# A nanobody against a bacterial YjjG-family nucleotidase

The target is a bacterial noncanonical pyrimidine nucleotidase of the YjjG family, and the binder is a 117-residue nanobody.

Target sequence: MRKAILFDLDDTLLDFHRSERDAIKKTLSSFGINADDTMMEYYSRVNDSQWKLLEKGELTRDQVLTRRFEIFYAGIGKPGIDPDETWRRYEHNLSESWYYIGGAEELLSEMCRDYELYIVSNGTASVQDGRIAASGIGKYFKDIFISQRIGFNKPDKRFFDAVFERLDGLARSEALIIGDSLSSDIKGGKNAGIATLWYNPHNGRADGDIQPDYEVTSLDMIPVVAEMFFDGKSE

Starting binder: QVQLAESGGGLVQPGGSLRLSCSASGGSVRIYNMGWYRQAPGKQRELVASIYMRSPRYTNYADSVKGRFTISRDNVEKRVYLEMNNLKPEDTAVYYCNALAVKANYWGQGTQVTVSS

Folding the sequences together gives this model.
């Protein structure tokens, strides 16, 4: 019996929110704008809203890249700044920024001895490739699946169909997805027929339609839940 | 059947210390996690601390006890300890040992901890 774990990257293993803030601050500075905390938080809400529309199939990735800056600039009274030049600089800056979620690297260094580890991430391939290379996180994983390369996004079942096609011989019952996003990771796992572990460090409430199989509020609980899940499958 | 034997509760002044102990006995049921929960009158039972039995460096603490309480495990026996330092009146509760298996949670009978001047 194989034991495979599909890890979400952003806000599960790498601190995306922190990298997002660094990248937007640097990007806006290159256009002469000194971003304060309120402005960076506004960008974060706009960015999240656009990726959520992509998850629902309402936007393409190219639309997300441009639209977030159109909306953002309108909201801060700077509609003359080119959103396409902005997202190119932003994605470059983002690709160079990485911070581990506290305890994540140590967790991975131990879990990779007992489990087949895989990254499953929505995003731009060049951004995630850059962050994975710079952080060194890739050394713990057998393979890395990024939605731009796959051609579908989480929570679409077809993203996972492509993943399992590449993982030759891995049964859906032999896999556990771990992530922080109900609408992407947990819904995606449910759509794909794989067990789900919700990483919920902020004590959010599960949506009535999206119920994870397991829930933890600390990365430190992941090893015990994973062992129990896989032992339960082999018994 | 797993049986949990608790000890170490009692009455202590604010700022004092107590050490709780819990041992698991019986059966061949694999125990994955052990720890302590507490319940004050009129409140829900809440996690205090837990430790992963396979790899004891993996611990989990309630925010309210971080830096004051330490959970540890005996390497030879299925026994866990809760070192409780700098105790506060809000730590007053019945403390329950918990052991987690695949298909069951096991609970001790509870031990009273009272922090009062």
């Amino acid at each position: 019996m194989r034991k495979a774990i599909l890890f979400d990257l952003d806000d599960t293993l790498l601190d995306f929110h922190r990298s997002e803030r660094d990248a937007i601050k640097k990007t806006l500075s290159s256009f002469g704008i000194n971003a304060d905390d309120t402005m960076m938080e506004y960008y974060s809400r706009v960015n999240d809203s656009q990726w959520k529309l992509l998850e629902k199939g309402e936007l393409t990735r190219d639309q997300v890249l441009t639209r977030r800056f159109e909306i953002f600039y309108a909201g801060i009274g700077k509609p003359g700044i080119d959103p396409d030049e902005t997202w190119r600089r932003y994605e470059h800056n983002l690709s160079e920024s990485w911070y581990y979620i506290g305890g994540a690297e140590e967790l991975l260094s131990e879990m990779c001895r007992d489990y087949e580890l895989y990254i499953v991430s929505n995003g731009t391939a060049s951004v995630q490739d850059g962050r994975i290379a710079a952080s060194g996180i890739g050394k713990y994983f057998k393979d890395i699946f990024i939605s731009q390369r796959i051609g579908f996004n989480k929570p679409d079942k077809r993203f996972f169909d492509a993943v399992f096609e590449r993982l030759d011989g891995l049964a859906r019952s032999e896999a556990l997805i771990i992530g922080d996003s109900l609408s992407s990771d947990i819904k995606g796992g449910k759509n794909a027929g794989i067990a789900t572990l919700w990483y919920n460090p902020h004590n959010g409430r599960a949506d009535g339609d999206i119920q994870p199989d397991y829930e933890v509020t600390s990365l430190d609980m992941i090893p015990v839940v994973a062992e129990m899940f896989f032992d339960g499958k082999s018994e | 059947q797993v049986q949990l034997a608790e000890s170490g509760g009692g009455l202590v002044q604010p700022g004092g210390s107590l050490r709780l102990s819990c041992s698991a006995s019986g059966g061949s049921v694999r125990i994955y996690n052990m720890g302590w929960y507490r319940q004050a009158p009129g409140k829900q039972r809440e996690l205090v601390a837990s430790i992963y039995m396979r790899s004891p460096r993996y611990t989990n603490y309630a925010d309210s006890v971080k830096g004051r309480f330490t959970i540890s495990r005996d390497n030879v026996e299925k026994r866990v300890y809760l070192e409780m330092n700098n105790l506060k009146p809000e730590d007053t509760a019945v403390y329950y040992c918990n052991a987690l298996a695949v298909k069951a949670n096991y609970w001790g009978q509870g031990t009273q901890v009272t922090v009062s001047s």

Numbering is sequential along each chain, not by an antibody scheme. Structures and outcomes alike are computational: a prediction, not an assay, settles each comparison.

The starting design sits on a largely helical, acidic surface. Its Arg30, Arg54 and Arg57 form salt bridges with the target's Glu106, Glu110, Asp114, Glu227 and Asp231. Its Tyr32, Asn33, Tyr52, Tyr58, Asn60 and Leu100 cover a patch that includes the target's nonpolar Leu107, Met221, Pro223, Val224 and Met228.

Each round makes one or two swaps in the template, the best binder so far.

## Round 1: p.Tyr32Phe and p.Arg57Ser

If p.Tyr32Phe and p.Arg57Ser are introduced, predicted binding weakens sharply. The binder gives up a CDR1 hydroxyl, at a position hydrogen-bonded to target Asp231, and the CDR2 charge that pairs with Glu106 and Glu110. No reliable pose emerges, and either loss could be responsible.

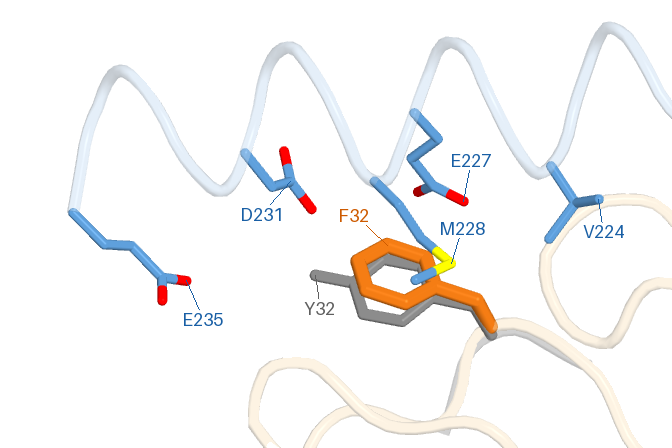
p.Tyr32Phe overlaid on the template's pose near target Glu227, Met228 and Asp231, with the old side chain gray, the new one orange and target residues blue. These views use one predicted model apiece and draw its polar contacts as dashes; only those that persist from model to model count as bonds in the text.

## Round 2: p.Ser50Gly

For p.Ser50Gly, the prediction is a probable impairment, with no dependable pose. Ser50 only grazes target Met221, so contacts explain little. Glycine may make the base of CDR2 too flexible.

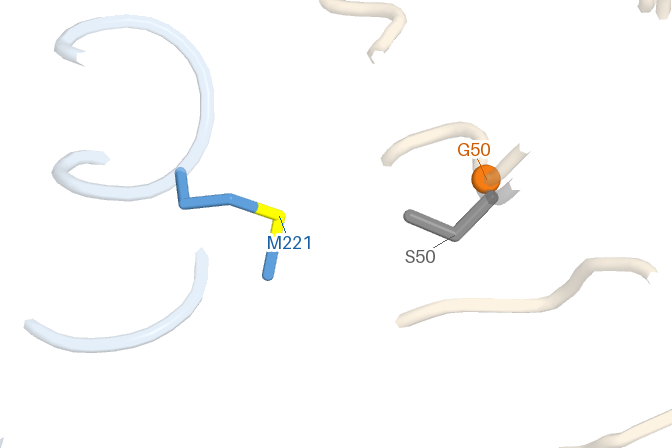
p.Ser50Gly beside target Met221.

## Round 3: p.Tyr58Asn

The binder bearing p.Tyr58Asn is predicted to engage far less tightly than the template. In CDR2, Tyr58 lies against target Leu107, Glu110, Asp220 and Pro223 and hydrogen-bonds to Glu110. Small, polar asparagine probably cannot cover this surface, and its placement is uncertain.

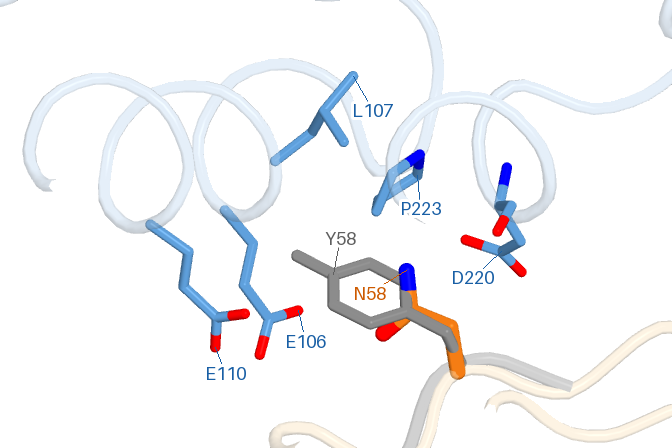
p.Tyr58Asn overlaid on the template's pose near target Leu107, Glu110, Asp220 and Pro223.

## Round 4: p.Tyr58Phe

Once p.Tyr58Phe is made, the binder is expected to bind more tightly. Phenylalanine keeps the same target neighbors without the hydrogen bond to Glu110, suggesting that the ring matters more than its hydroxyl. The gain comes even though binder Arg57 loses its packing against Glu110 and approaches the target's like-charged Arg113. This variant becomes the template.

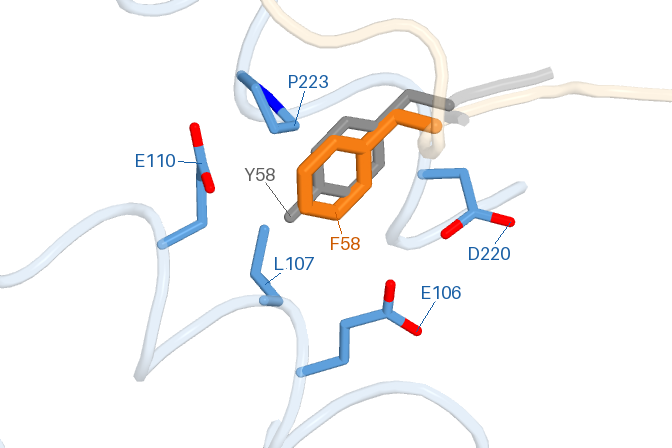
p.Tyr58Phe among target Leu107, Glu110, Asp220 and Pro223.

## Round 5: p.Arg30Lys and p.Arg54Lys

If p.Arg30Lys and p.Arg54Lys are engineered in, the target should find the binder a tighter partner, as modelled. Lys30 retains the salt bridges to target Glu227 and Asp231, while Lys54 keeps Asp114 but releases Glu227. Both still suit the acidic surface, though the contacts do not explain the gain and neither swap can be credited alone. Both join the template.

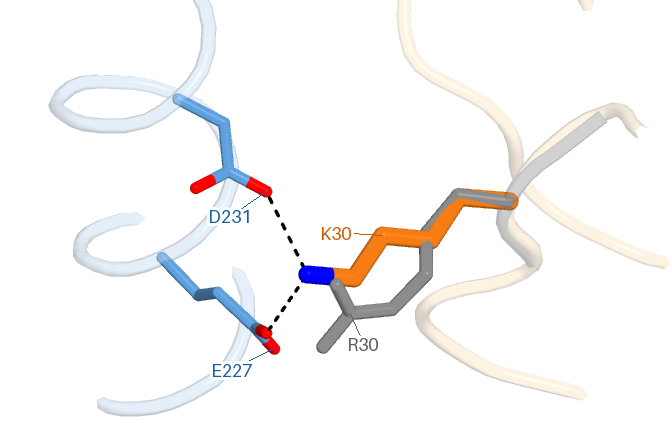
p.Arg30Lys facing target Glu227 and Asp231.

## Round 6: p.Tyr52Gln

Introducing p.Tyr52Gln greatly weakens predicted binding. In CDR2, Tyr52 rests on target Pro223 and Val224 and hydrogen-bonds to Glu227 and the Pro223 backbone. Glutamine can also form hydrogen bonds but lacks the broad, rigid ring, which may be why no credible pose is found.

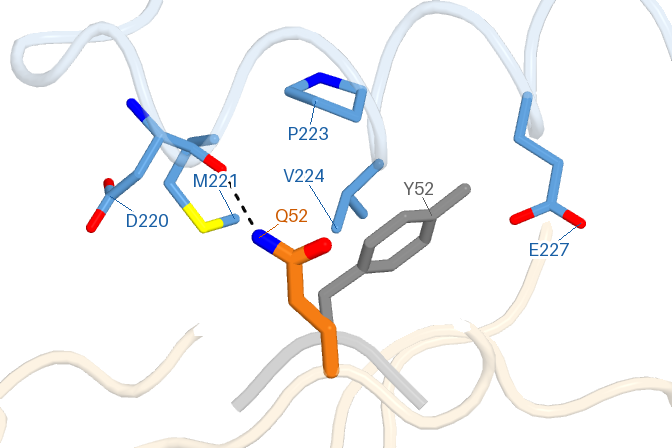
p.Tyr52Gln near target Pro223, Val224 and Glu227.

## Round 7: p.Tyr32Trp

The computed verdict on p.Tyr32Trp is a probable major impairment. Like tyrosine, tryptophan contacts target Glu227, Met228 and Asp231 and hydrogen-bonds to Asp231. However, binder Tyr52 loses its bond to the Pro223 backbone. The larger ring may disturb the neighboring fit, though that hardly accounts for so large a drop.

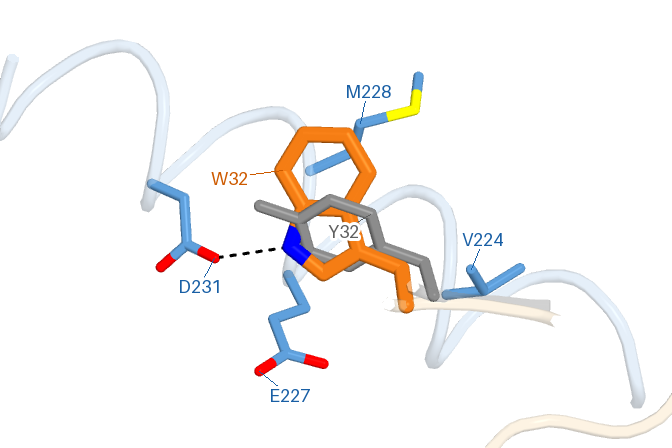
p.Tyr32Trp against target Glu227, Met228 and Asp231.

## Round 8: p.Val102Leu

The binder bearing p.Val102Leu is predicted to engage more tightly than the template. In CDR3, valine scarcely reaches target Met228, whereas the longer leucine settles against both Met228 and Gly232. The added nonpolar contact plausibly explains the gain, and the swap is carried forward.

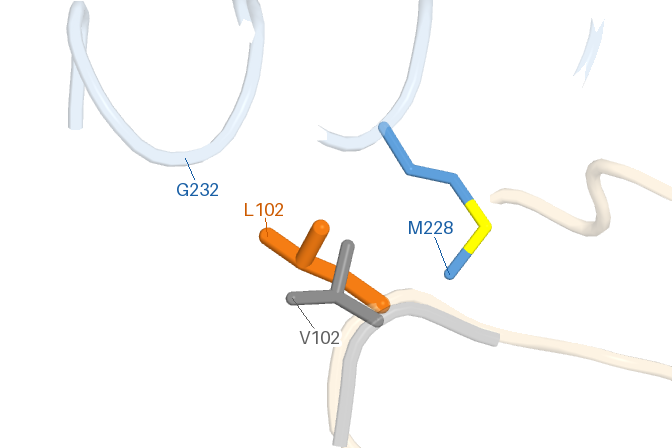
p.Val102Leu beside target Met228 and Gly232.

## Round 9: p.Arg57Leu and p.Phe58Tyr

With p.Arg57Leu and p.Phe58Tyr, the binder is expected to bind more loosely. In the template, Arg57 pairs with target Glu110 and hydrogen-bonds to Ser109 and the Glu106 backbone. Leucine makes no lasting contact on this polar surface. Tyr58 lacks phenylalanine's contact with Glu106, and binder Ser55 loses its hydrogen bond to Glu110. Both swaps may contribute.

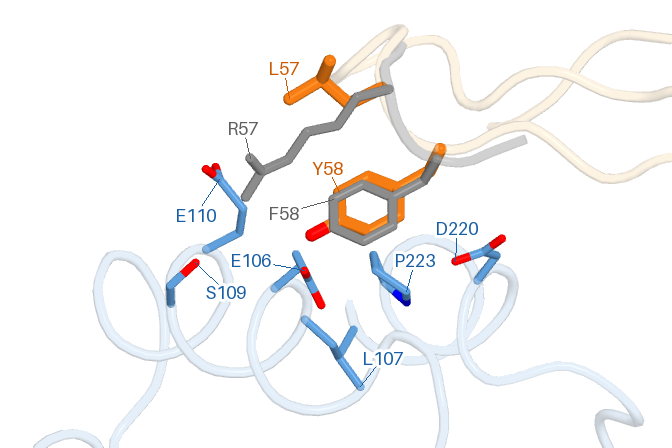
p.Arg57Leu and p.Phe58Tyr near target Glu106, Ser109, Glu110 and Pro223.

## Round 10: p.Tyr52Arg and p.Phe58Tyr

Engineering in p.Tyr52Arg and p.Phe58Tyr gives the target a much looser predicted partner. Arg52 forms salt bridges with target Glu110 and Glu227 and still touches Val224, but leaves Pro223. Tyr58 retains only Glu110 and Pro223. The binder's Ser55 and Arg57 lose their bonds to Glu110, and its Asn60 leaves Met221. The new charge pairs apparently cannot repay these losses, whichever swap causes them.

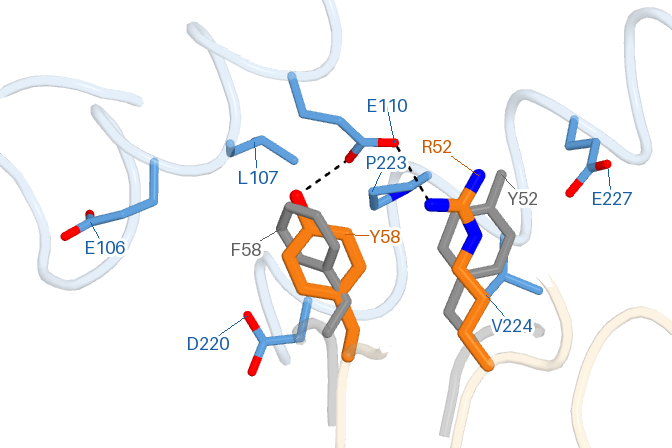
p.Tyr52Arg and p.Phe58Tyr near target Glu110, Pro223, Val224 and Glu227.

## Round 11: p.Tyr32Ala and p.Tyr52Leu

If p.Tyr32Ala and p.Tyr52Leu are introduced, predicted binding falls steeply, and no trustworthy pose remains. The swaps remove both rings from the target helix running through Pro223 to Asp231, and neither new side chain can replace their hydrogen bonds. Their separate costs are unknown.

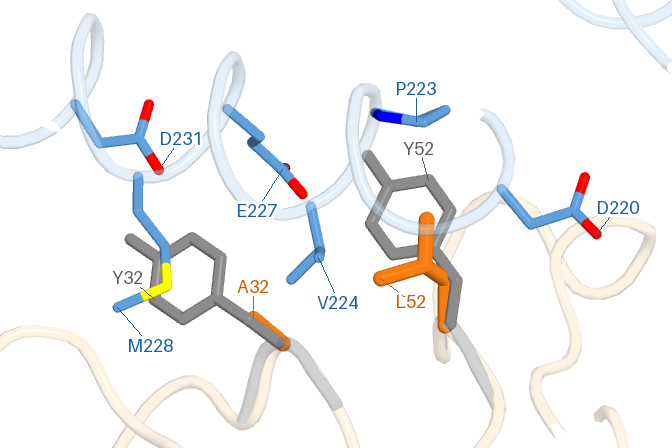
p.Tyr32Ala and p.Tyr52Leu overlaid on the template's pose near target Pro223, Glu227, Met228 and Asp231.

## Round 12: p.Leu100Tyr

For p.Leu100Tyr, the model indicates a probable impairment. Both side chains meet target Met228 from CDR3, and binder Leu102 even gains contact with Glu235. The contacts leave the decline unexplained, though compact leucine may fit the methionine better.

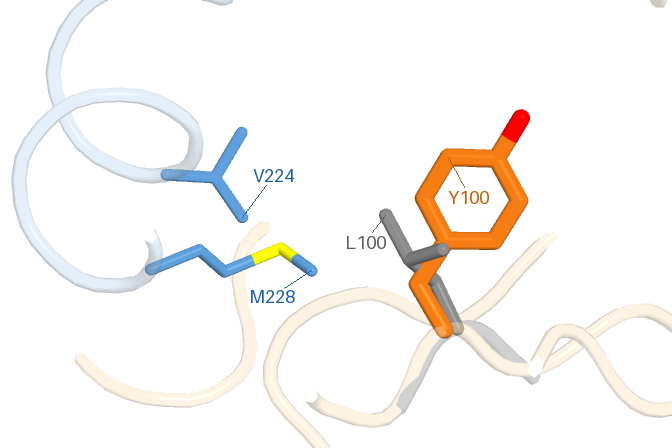
p.Leu100Tyr near target Val224 and Met228.

## Round 13: p.Ser50Gly and p.Leu102Asp

The binder bearing p.Ser50Gly and p.Leu102Asp is predicted to engage less tightly than the template. Gly50 loses serine's faint contact with target Met221, and Asp102 no longer holds Met228 or Gly232. A carboxylate seems ill suited to a nonpolar spot on an acidic face, but Gly50 is unfavorable alone in round 2, so the blame cannot be divided.

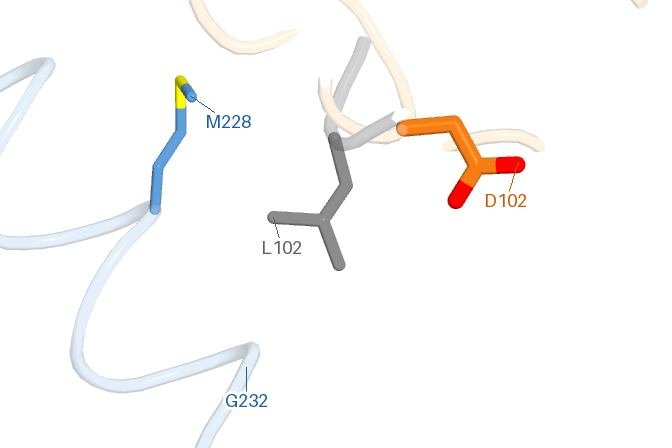
p.Leu102Asp near target Met228 and Gly232.

## Round 14: p.Thr59Met

Once p.Thr59Met is made, the binder is expected to bind about as before. Either side chain merely brushes target Asp220, so this CDR2 position appears peripheral. The template keeps threonine.

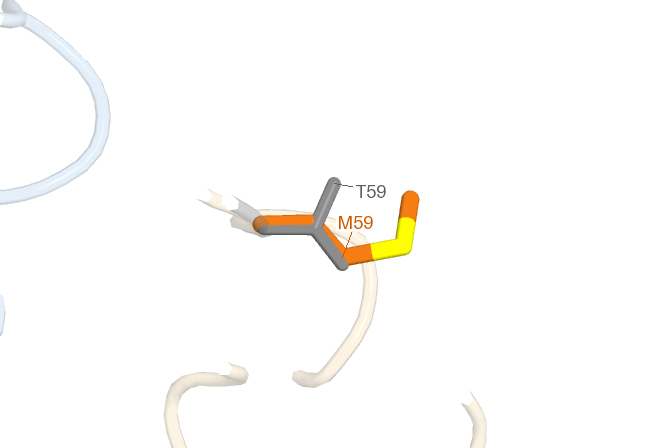
p.Thr59Met, with no target residue close enough to draw.

## Round 15: p.Lys54Ile

If p.Lys54Ile is engineered in, the target is predicted to find the binder a far looser partner. Isoleucine cannot replace lysine's salt bridge to target Asp114, and the variant has no convincing pose. Since arginine and lysine both make this pair, positive charge is probably the requirement.

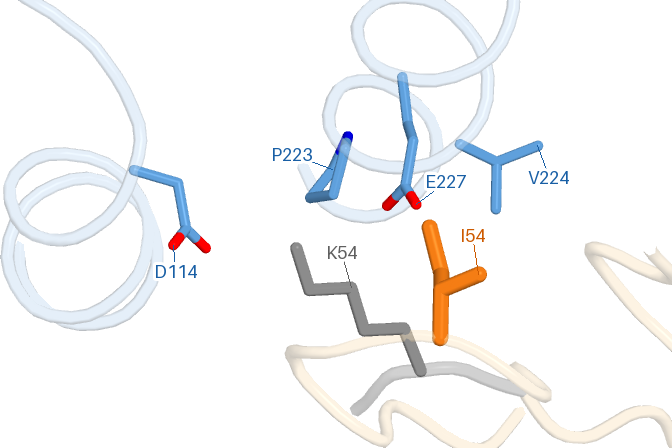
p.Lys54Ile near target Asp114, Pro223, Val224 and Glu227.

## Round 16: p.Tyr52Phe and p.Ala101Leu

Introducing p.Tyr52Phe and p.Ala101Leu weakens predicted binding. Phe52 lies against target Pro223, Val224 and Glu227 but loses both of tyrosine's hydrogen bonds. Leu101, like alanine, only skims Met228. New salt bridges from binder Lys54 to Glu227 and from Arg57 to Glu106 do not compensate. The missing hydroxyl is a plausible cause, though it is not tested alone.

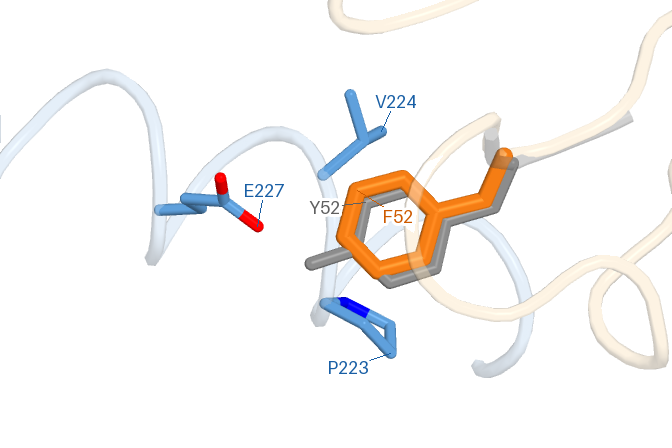
p.Tyr52Phe against target Pro223, Val224 and Glu227.

## What the target wants from a binder

The best design is the template from round 8, carrying p.Arg30Lys, p.Arg54Lys, p.Tyr58Phe and p.Val102Leu. It is predicted to bind far better than the starting design, with a confidently modelled interface.

Final binder: QVQLAESGGGLVQPGGSLRLSCSASGGSVKIYNMGWYRQAPGKQRELVASIYMKSPRFTNYADSVKGRFTISRDNVEKRVYLEMNNLKPEDTAVYYCNALALKANYWGQGTQVTVSS

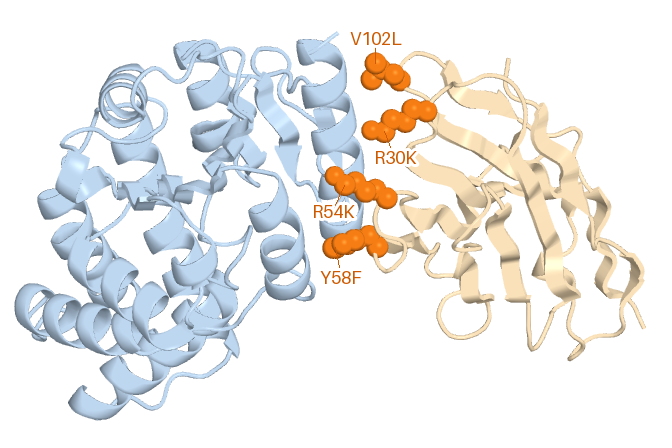
The final complex, with the target pale blue, the binder pale orange and the side chains that differ from the start as orange spheres.

The predictions favor three binder rings with distinct roles. Tyr32 covers target Met228 and bonds to Asp231, Tyr52 combines packing and hydrogen bonding around Pro223 and Glu227, and Phe58 meets Leu107 and Pro223 without needing a hydroxyl. Leucines at binder positions 100 and 102 suit the surface around Met228.

Around this core, the predictions favor positive charge: binder Lys30 for target Glu227 and Asp231, Lys54 for Asp114, and Arg57 for Glu110, although position 57 is only changed alongside other swaps.

They disfavor glycine at binder position 50, extra bulk at 32 or 100, loss of the ring at 52 or 58, and a nonpolar side chain at 54. Aspartate at 102 is also suspect, on evidence from a paired swap.